# Mutating an antibody against glutaconyl-CoA decarboxylase subunit gamma

The target is the gamma subunit of glutaconyl-CoA decarboxylase from Eubacteriales, or possibly one domain of it.

Target sequence: MKSYRITVNGNVYDVTVEETTGNEAATATHPVSNAGSVEIKSSVPGKIIAVEVSQGQAVKAGDTVVILESMKMEIPVVAPQDGTIASIAVSQGNNVENGAVLATMN

Starting antibody Fv: VH: QVQLVESGGGVVQPGRSLRLSCAASGFYVGLYNMHWVRQAPGKGLEWVAVIYAGDGKTYSVDSVKGRFTISRDNSKNTLFLQMNSLRAEDTAVYYCAKNKNVRPFDAGMNVWGQGTTVTVSS VL: QSVLTQPPSVSAAPGQKVTISCSGSSSNIGANDVSWYQQLPGTAPKLLIYDNNKRLSGIPDRFSGSKSGTSTTLGITGLQTGDEADYYCGTTDSSTKDVVFGGGTKLTVL

The predicted pose of the binder on its target:
């Protein structure tokens, strides 16, 4: 499958890597079997300086999932609701763009 | 590097006022729940007040309500405690502290300053 | 006067295990997550355990926390002389919305 995939880094699917040109729907790819229904995204570009949760961990709304560094300032990325971490797409040291999916949860 | 530095402590007479400051580095005070916690000489920890991330809602311990006000200035990345009508029992080291998690009603304060001393005596 | 009750002191020999208890009520420990702090003499408190049983990054695994009902316990194994400190439990009380601490426990390593 030339599933496009998308890249979509800003807008597109999963099992489809689309024939593309252009712009995106870039998607952060998750293993389908592990993906949660709720995406936890970065709102700024930055470097991951800590991943504070593990796959399968119970979290509450407002729990810190990932800590980013942007312009030398620590920025928390938090769980938007209560639930369980389904997947983690990043590691310490990774650079991410605005809108990158860092983790998923149910 | 994440850091909190308190200032503004001193020796004052009962009934007077002081304003404490807590300068933050390495994170934004408006994105975290921020606390003042005090410790009288030879005594344990006593929570004083919190200002929540985002909307800035505040709570304080009953013994200081009406006398102390927690606030922040996000543009200066600084937390404040305005202390009015000071009493001898307010004598303590005052710490500012940052919660690890952003959720409300959390007691997990992962970054503390080194404290500033307030002595209230005649 | 502290809302949460801790023993005023505990002691044990180097290499041994100690536990520090903390008792509260249904509105505080029973309703909300607990944190544990270490305070070395002359220093600010340091967070060890948050959310009942999670160690803060950099805290050795010989520190552990647990919670049952309205009580919580800090466990320290392999005691070292550098563990001599005051230890505090803390949580939020749902009825007042205050953060409340225990009175502190002085650990002596003999």
């Amino acid at each position: 499958m030339k599933s496009y995939r998308i890249t979509v880094n800003g807008n597109v699917y999963d099992v489809t890597v689309e024939e593309t040109t252009g712009n995106e729907a870039a998607t952060a790819t998750h293993p389908v079997s592990n993906a949660g229904s709720v995406e936890i995204k970065s709102s700024v570009p930055g470097k991951i300086i800590a991943v504070e949760v593990s796959q399968g961990q119970a979290v509450k709304a407002g729990d810190t999932v990932v800590i980013l560094e942007s312009m030398k300032m620590e920025i928390p990325v938090v769980a938007p609701q209560d639930g369980t971490i389904a997947s983690i797409a990043v590691s310490q040291g990774n650079n991410v763009e605005n809108g990158a999916v860092l983790a998923t949860m149910n | 590097q994440v850091q909190l530095v308190e200032s503004g402590g001193g020796v004052v007479q009962p009934g007077r006022s002081l304003r404490l400051s807590c300068a933050a580095s390495g994170f934004y005070v408006g994105l975290y729940n921020m606390h003042w916690v005090r410790q009288a000489p030879g005594k344990g920890l006593e929570w004083v007040a919190v200002i929540y991330a985002g909307d800035g809602k505040t709570y304080s311990v009953d013994s200081v309500k009406g006398r102390f006000t927690i606030s922040r200035d996000n543009s200066k990345n600084t937390l404040f405690l305005q202390m009015n009508s000071l009493r001898a029992e307010d004598t303590a080291v005052y710490y500012c502290a940052k919660n690890k998690n952003v959720r409300p009603f959390d007691a997990g304060m992962n970054v503390w300053g080194q404290g500033t001393t307030v002595t209230v005596s005649s | 006067q502290s809302v949460l009750t801790q023993p005023p002191s505990v002691s044990a020999a180097p290499g041994q295990k100690v536990t520090i208890s903390c008792s509260g009520s249904s509105s505080n420990i029973g309703a909300n997550d607990v944190s544990w702090y270490q305070q070395l003499p002359g220093t600010a408190p340091k967070l060890l355990i948050y959310d009942n049983n999670k160690r803060l990054s950099g805290i050795p695994d010989r520190f552990s926390g647990s919670k049952s009902g309205t009580s919580t316990t800090l466990g320290i194994t392999g005691l070292q002389t550098g563990d001599e400190a005051d230890y505090y439990c803390g949580t939020t009380d749902s009825s007042t919305k205050d953060v409340v601490f225990g009175g502190g426990t002085k650990l002596t390593v003999l």

The site combines a largely hydrophobic strand (M73, E74, I75, P76, V78) with polar loops (including E52, K60, G62, D63 and T64). Antibody residues are marked HC (heavy chain) or LC (light chain), and unmarked residues are the target's. Numbering is sequential along each chain.

All structures and binding changes here are computed, not measured in the lab. Each round mutates the baseline, the best design so far.

## Round 1: HC Y32V and HC N101S

Q: In CDR-H1, HC Y32 rests on P76. In CDR-H3, HC N101 touches D63 and hydrogen-bonds to the T64 backbone. What happens when both shrink?

A: Predicted affinity falls. Valine only grazes P76 and serine T64, while neighboring backbone bonds to G62 and T64 disappear. Either shortened side chain could be responsible.

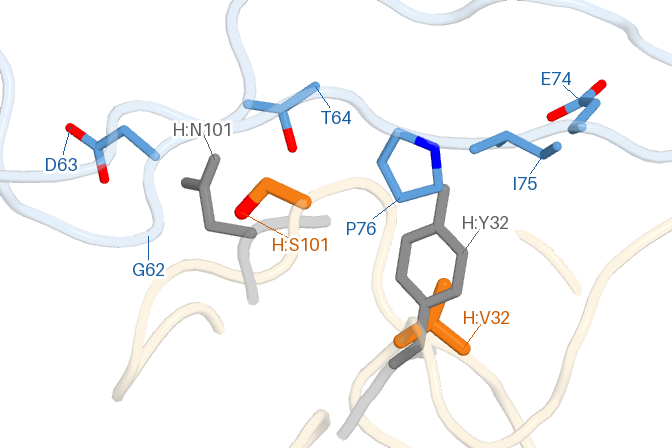
HC Y32V and HC N101S near D63, T64 and P76, with old side chains gray, new ones orange and target residues blue. These views use one predicted model apiece and draw its polar contacts as dashes; the discussion ignores those that don't recur across predictions.

## Round 2: HC G26T and HC Y28Q

Q: In CDR-H1, HC G26 shares a backbone hydrogen bond with E74, and HC Y28 covers M73 and I75. How do threonine and glutamine fare?

A: The calculation strongly disfavors them and finds no reliable pose. Glutamine plausibly suits this hydrophobic patch poorly, though neither mutation is tested alone.

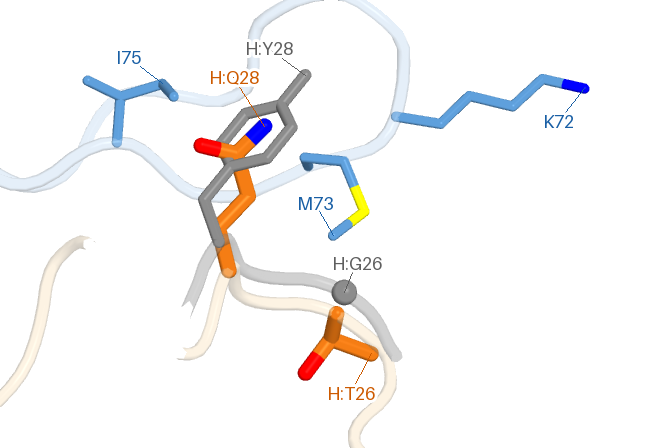
HC G26T and HC Y28Q beside K72, M73 and I75.

## Round 3: HC F27Q

Q: HC F27 only brushes M73 and E74. Does replacing it matter?

A: Yes, predicted affinity falls. Glutamine keeps the same faint contacts, so these offer no explanation. The ring may support the shape of CDR-H1.

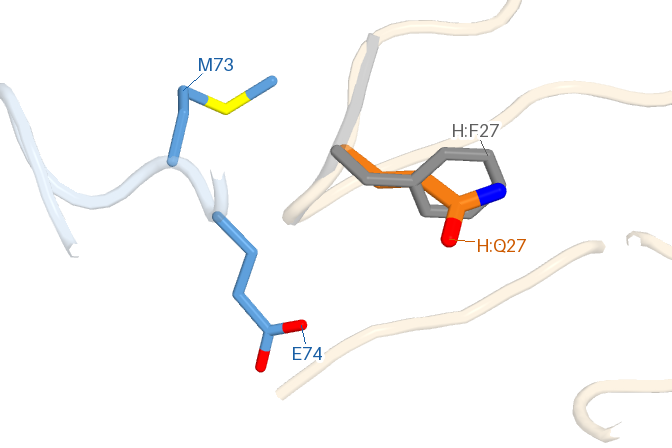
HC F27Q by M73 and E74, with the old binder overlaid on the new pose.

## Round 4: HC F27N and HC L31I

Q: HC F27 skims M73 and E74, while HC L31 leans on P76. What follows from changing both?

A: Predicted affinity falls sharply, and the antibody's placement becomes uncertain. Ring loss may again unsettle the loop, and isoleucine's branching could add to that.

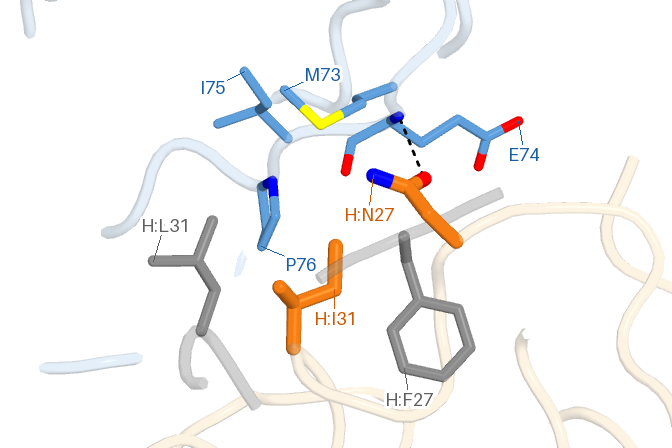
HC F27N and HC L31I along M73 to P76.

## Round 5: HC G26P and HC L31F

Q: HC G26 bonds to the E74 backbone, and HC L31 contacts P76. What do proline and phenylalanine bring?

A: Predicted affinity is about level, so neither is kept. Proline retains the bond and touches M73, while phenylalanine spans I75 and P76. Framework residue HC V2 loses contact with E74, perhaps offsetting these additions.

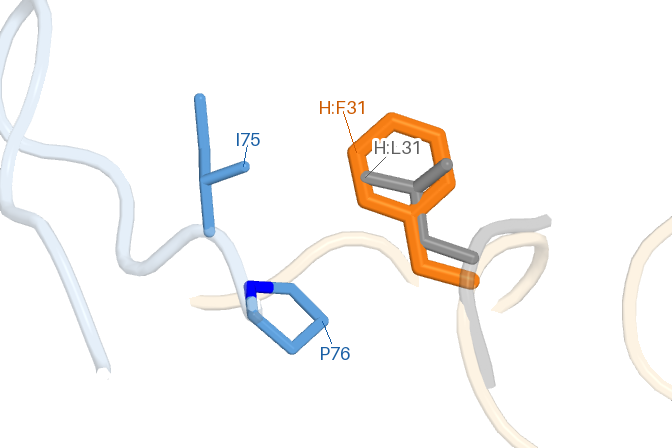
HC L31F with I75 and P76.

## Round 6: HC V102R

Q: In CDR-H3, HC V102 contacts P76 and V78 and bonds backbone to backbone with G62. How does arginine compare?

A: Predicted affinity rises, making this the baseline. Arginine keeps the bond and V78, leaves P76 and lies against G62, which HC R103 releases. No salt bridge appears, so its long stem may simply fit better.

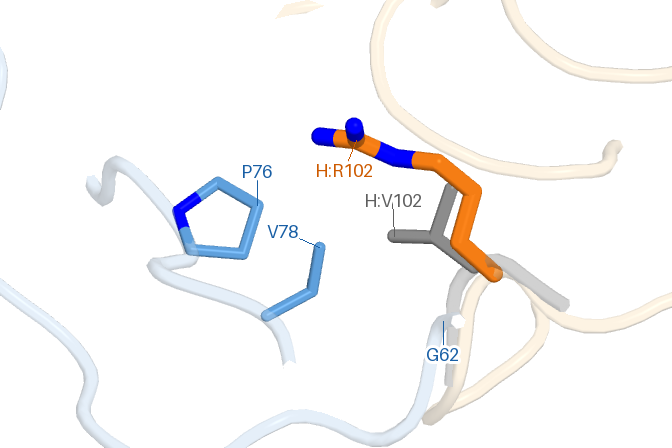
HC V102R among G62, P76 and V78.

## Round 7: HC G26A and HC N101D

Q: HC G26 bonds to E74, while HC N101 touches D63 and hydrogen-bonds to T64. What do alanine and aspartate do?

A: The pair is heavily disfavored by the calculation. Those bonds survive, but the pose shifts and HC L31 leaves P76. Repulsion between aspartate and D63 is a likely cause, though alanine may contribute.

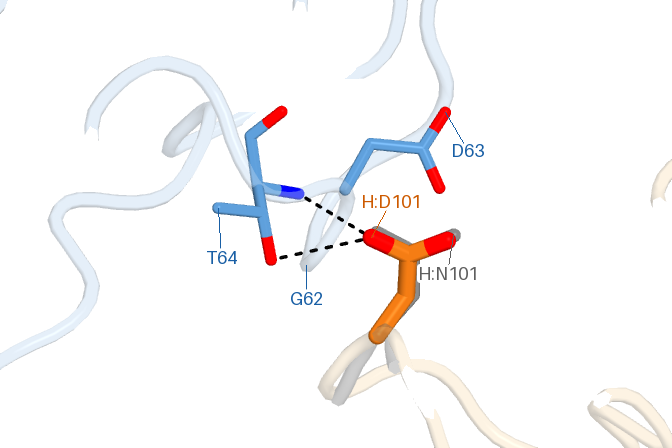
HC N101D next to G62, D63 and T64.

## Round 8: LC N32Y and LC S94G

Q: Neither LC N32 in CDR-L1 nor LC S94 in CDR-L3 consistently touches the target. What does mutating them change?

A: Predicted affinity hardly moves, and the baseline stays. The replacements also form no lasting contact, probably being too distant.

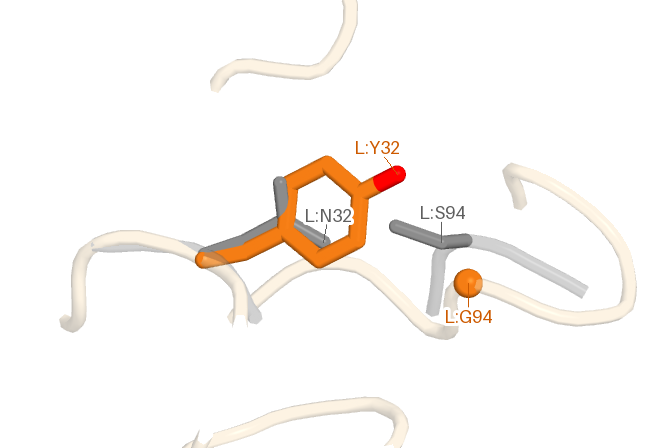
LC N32Y and LC S94G in overlaid poses, with no target residue close enough to draw.

## Round 9: HC L31H and HC R102A

Q: HC L31 touches P76, and HC R102 lies along G62 and V78. How are histidine and alanine received?

A: The calculation disfavors them. Histidine still meets P76, but alanine keeps only the G62 backbone bond. Lost packing, including HC V2 against E74, may outweigh a new hydrogen bond from HC Y32 to E74.

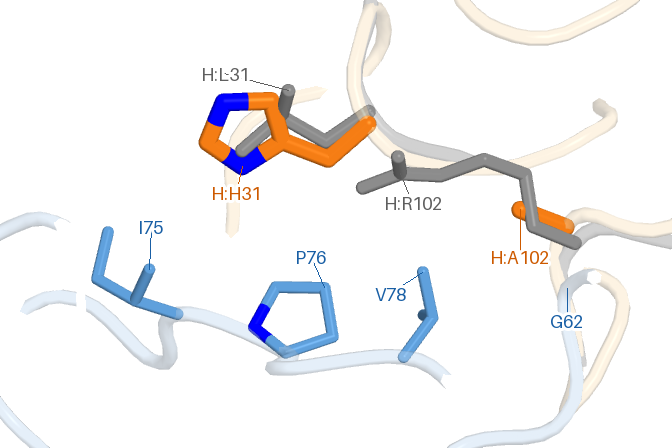
HC L31H and HC R102A with G62, I75, P76 and V78.

## Round 10: HC G26N and HC N101S

Q: HC G26 pairs with the E74 backbone, and HC N101 engages D63 and T64. What if they become asparagine and serine?

A: Predicted affinity falls steeply. The E74 bond persists, but serine loses the T64 bonds and HC R102 no longer packs against G62. A loosened CDR-H3 is plausible, although HC G26N may share the blame.

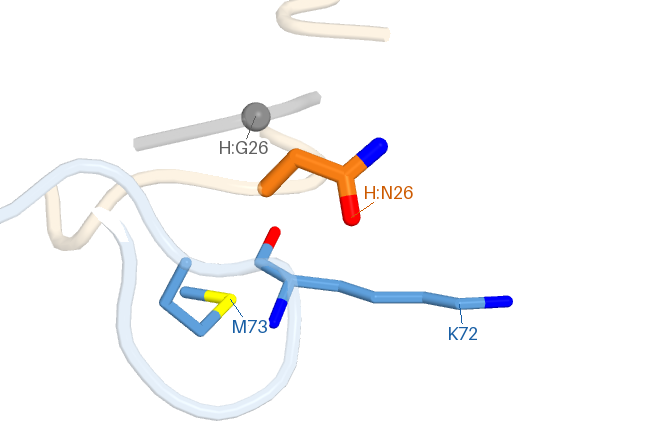
HC G26N near K72 and M73.

## Round 11: HC R102Y

Q: HC R102 contacts G62 and V78. How does another large side chain perform?

A: Tyrosine is strongly disfavored by the calculation. It keeps the same contacts, leaving the result unexplained. Arginine's flexibility, or its charge near an acidic loop, may matter.

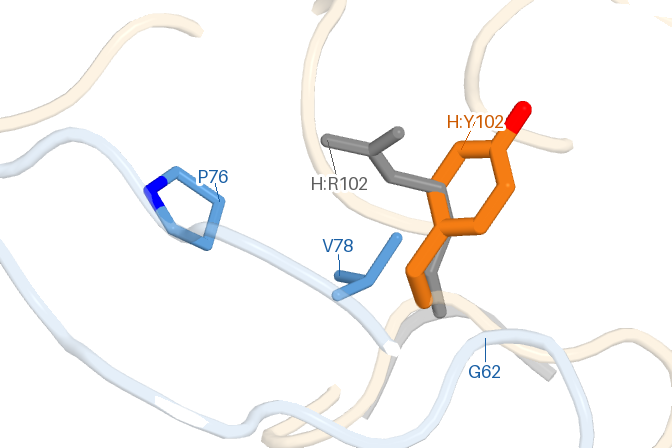
HC R102Y beside G62, P76 and V78.

## Round 12: LC D33E

Q: In CDR-L1, LC D33 forms a salt bridge with K60. What does a longer acid do?

A: Predicted affinity is essentially unchanged, and aspartate stays. Glutamate preserves the bridge, presumably because the flexible lysine accommodates either length.

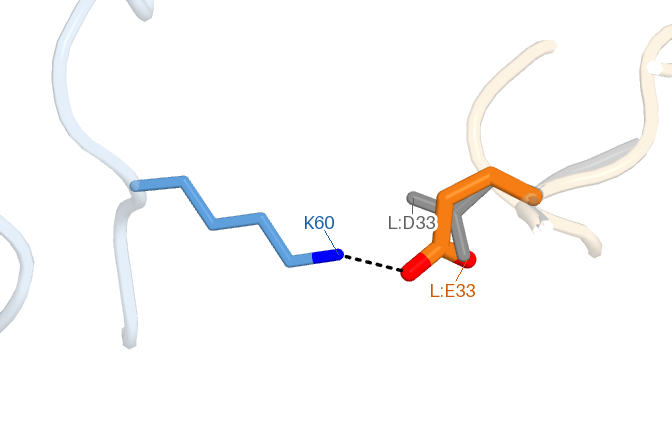
LC D33E with K60.

## Round 13: HC Y28L

Q: HC Y28 sits against M73 and I75. Can leucine stand in?

A: Predicted affinity falls a long way. Leucine reaches M73 but misses I75, suggesting that the ring's breadth matters beyond hydrophobicity alone.

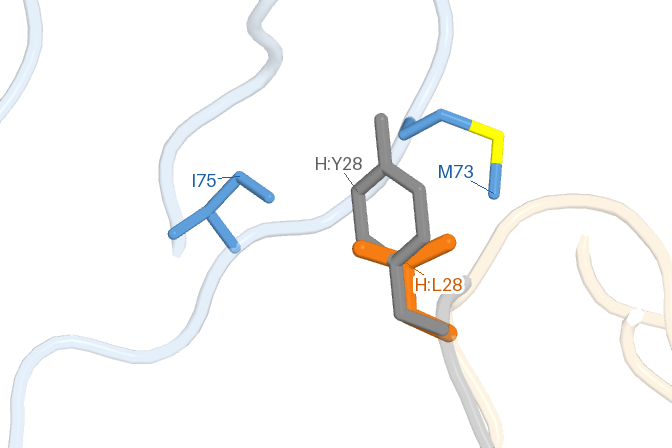
HC Y28L by M73 and I75.

## Round 14: HC Y32S and LC D33I

Q: HC Y32 rests on P76, and LC D33 pairs with K60. What comes of serine and isoleucine?

A: The calculation disfavors the pair. Neither holds a target contact, the pose moves, and HC L31 loses P76. Both the missing ring and the missing charge probably contribute.

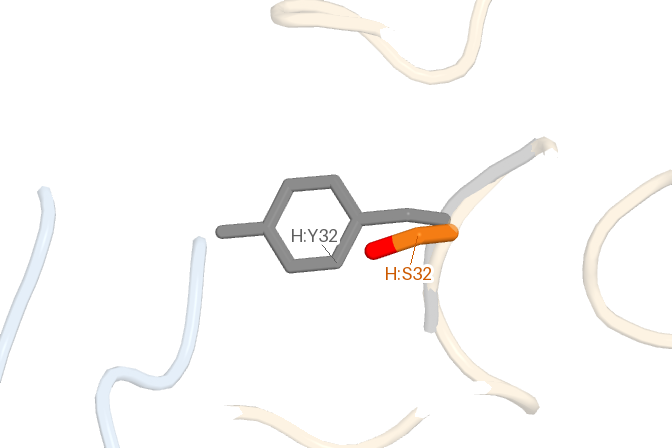
HC Y32S in overlaid poses, with no target residue near enough to show.

## Round 15: HC Y32K and LC D33I

Q: Starting from those same P76 and K60 contacts, what if lysine accompanies the isoleucine?

A: Predicted affinity falls greatly, with no dependable pose to inspect. Lysine may cover proline poorly, and isoleucine cannot form a salt bridge.

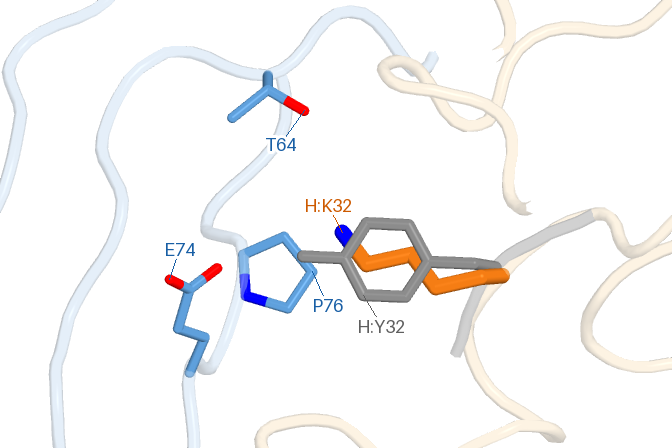
HC Y32K laid onto the baseline pose near T64, E74 and P76.

## Round 16: HC L31F and LC N32D

Q: HC L31 contacts P76, while LC N32 has no stable target partner. How does this combination fare?

A: The calculation favors it, and both mutations enter the baseline. Phenylalanine covers I75 as well as P76. Aspartate makes no steady contact but might attract K60 from afar. Since HC L31F gives no gain alongside HC G26P, the ring cannot take sole credit.

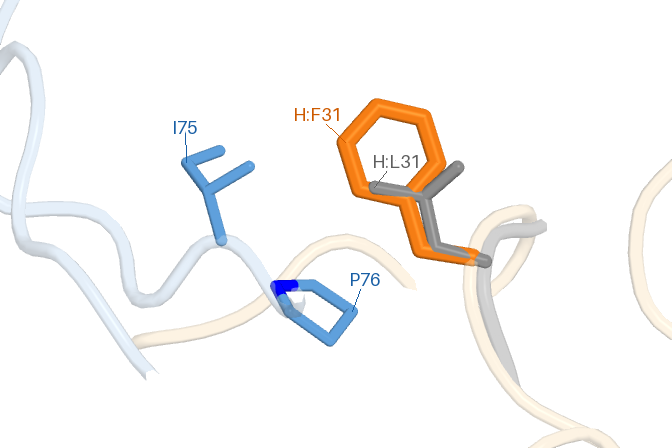
HC L31F beside I75 and P76.

## Round 17: HC F31I and HC Y32R

Q: HC F31 spans I75 and P76, and HC Y32 also meets P76. What happens with isoleucine and arginine?

A: Predicted affinity falls sharply, and no trustworthy pose emerges. Aromatic faces pack well against proline, so removing both likely weakens the modelled grip on the strand.

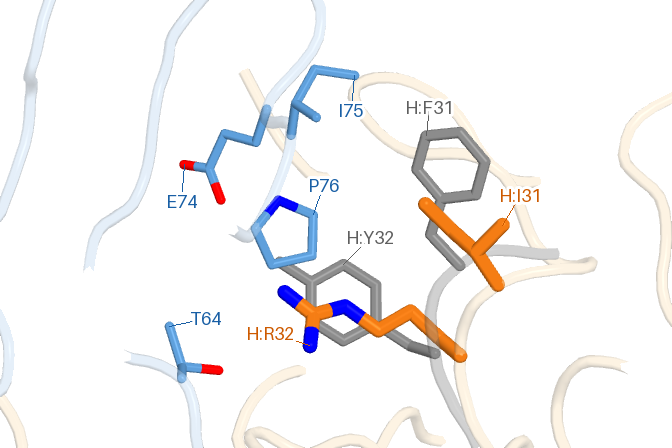
HC F31I and HC Y32R with T64, E74, I75 and P76.

## Round 18: HC G26H and HC K98R

Q: HC G26 bonds to the E74 backbone, while HC K98 in CDR-H3 has no lasting target contact. What do histidine and arginine change?

A: Predicted affinity rises, and both are kept. Histidine preserves the backbone bond, arginine forms a salt bridge with E74, and LC K54 now touches Q57. Arginine's longer reach is a plausible reason, but its effect is not isolated.

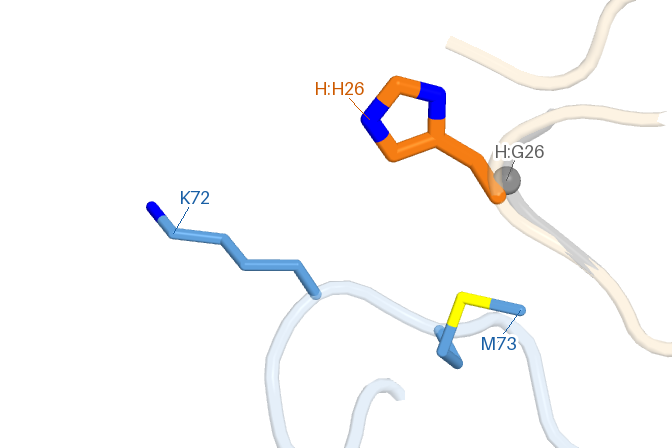
HC G26H next to K72 and M73.

## The final design

The best design comes from round 18 and carries HC G26H, HC L31F, HC K98R, HC V102R and LC N32D. Its predicted affinity is far above the start's, and its interface is modelled with confidence.

Final sequence: VH: QVQLVESGGGVVQPGRSLRLSCAASHFYVGFYNMHWVRQAPGKGLEWVAVIYAGDGKTYSVDSVKGRFTISRDNSKNTLFLQMNSLRAEDTAVYYCARNKNRRPFDAGMNVWGQGTTVTVSS VL: QSVLTQPPSVSAAPGQKVTISCSGSSSNIGADDVSWYQQLPGTAPKLLIYDNNKRLSGIPDRFSGSKSGTSTTLGITGLQTGDEADYYCGTTDSSTKDVVFGGGTKLTVL

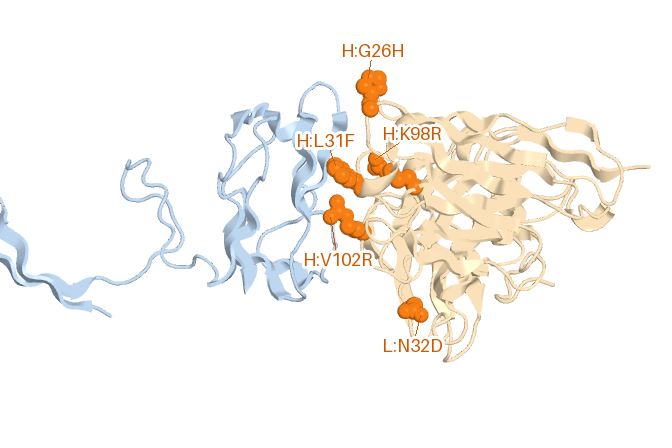
The final complex, with the target pale blue, the antibody pale orange and mutated side chains as orange spheres.

## What this target wants

Along the strand, the predictions favor aromatic rings: HC Y28 over M73 and I75, HC F31 over I75 and P76, and HC Y32 against P76. They also favor keeping HC F27 despite its slight contact. HC position 26 bonds to E74 through its backbone, with no clear side-chain preference established.

Around the polar residues, the favored design offers complementary partners. HC R98 pairs with E74, HC K100 with E52, HC R103 with D63, and either acid at LC position 33 with K60. Neutral HC N101 hydrogen-bonds to T64, and arginine is preferred over valine or tyrosine at HC position 102, against G62 and V78.

The predictions argue against removing CDR-H1 rings. On evidence from paired mutations only, they also discourage serine or aspartate at HC position 101, alanine at HC position 102, and giving up the acid facing K60.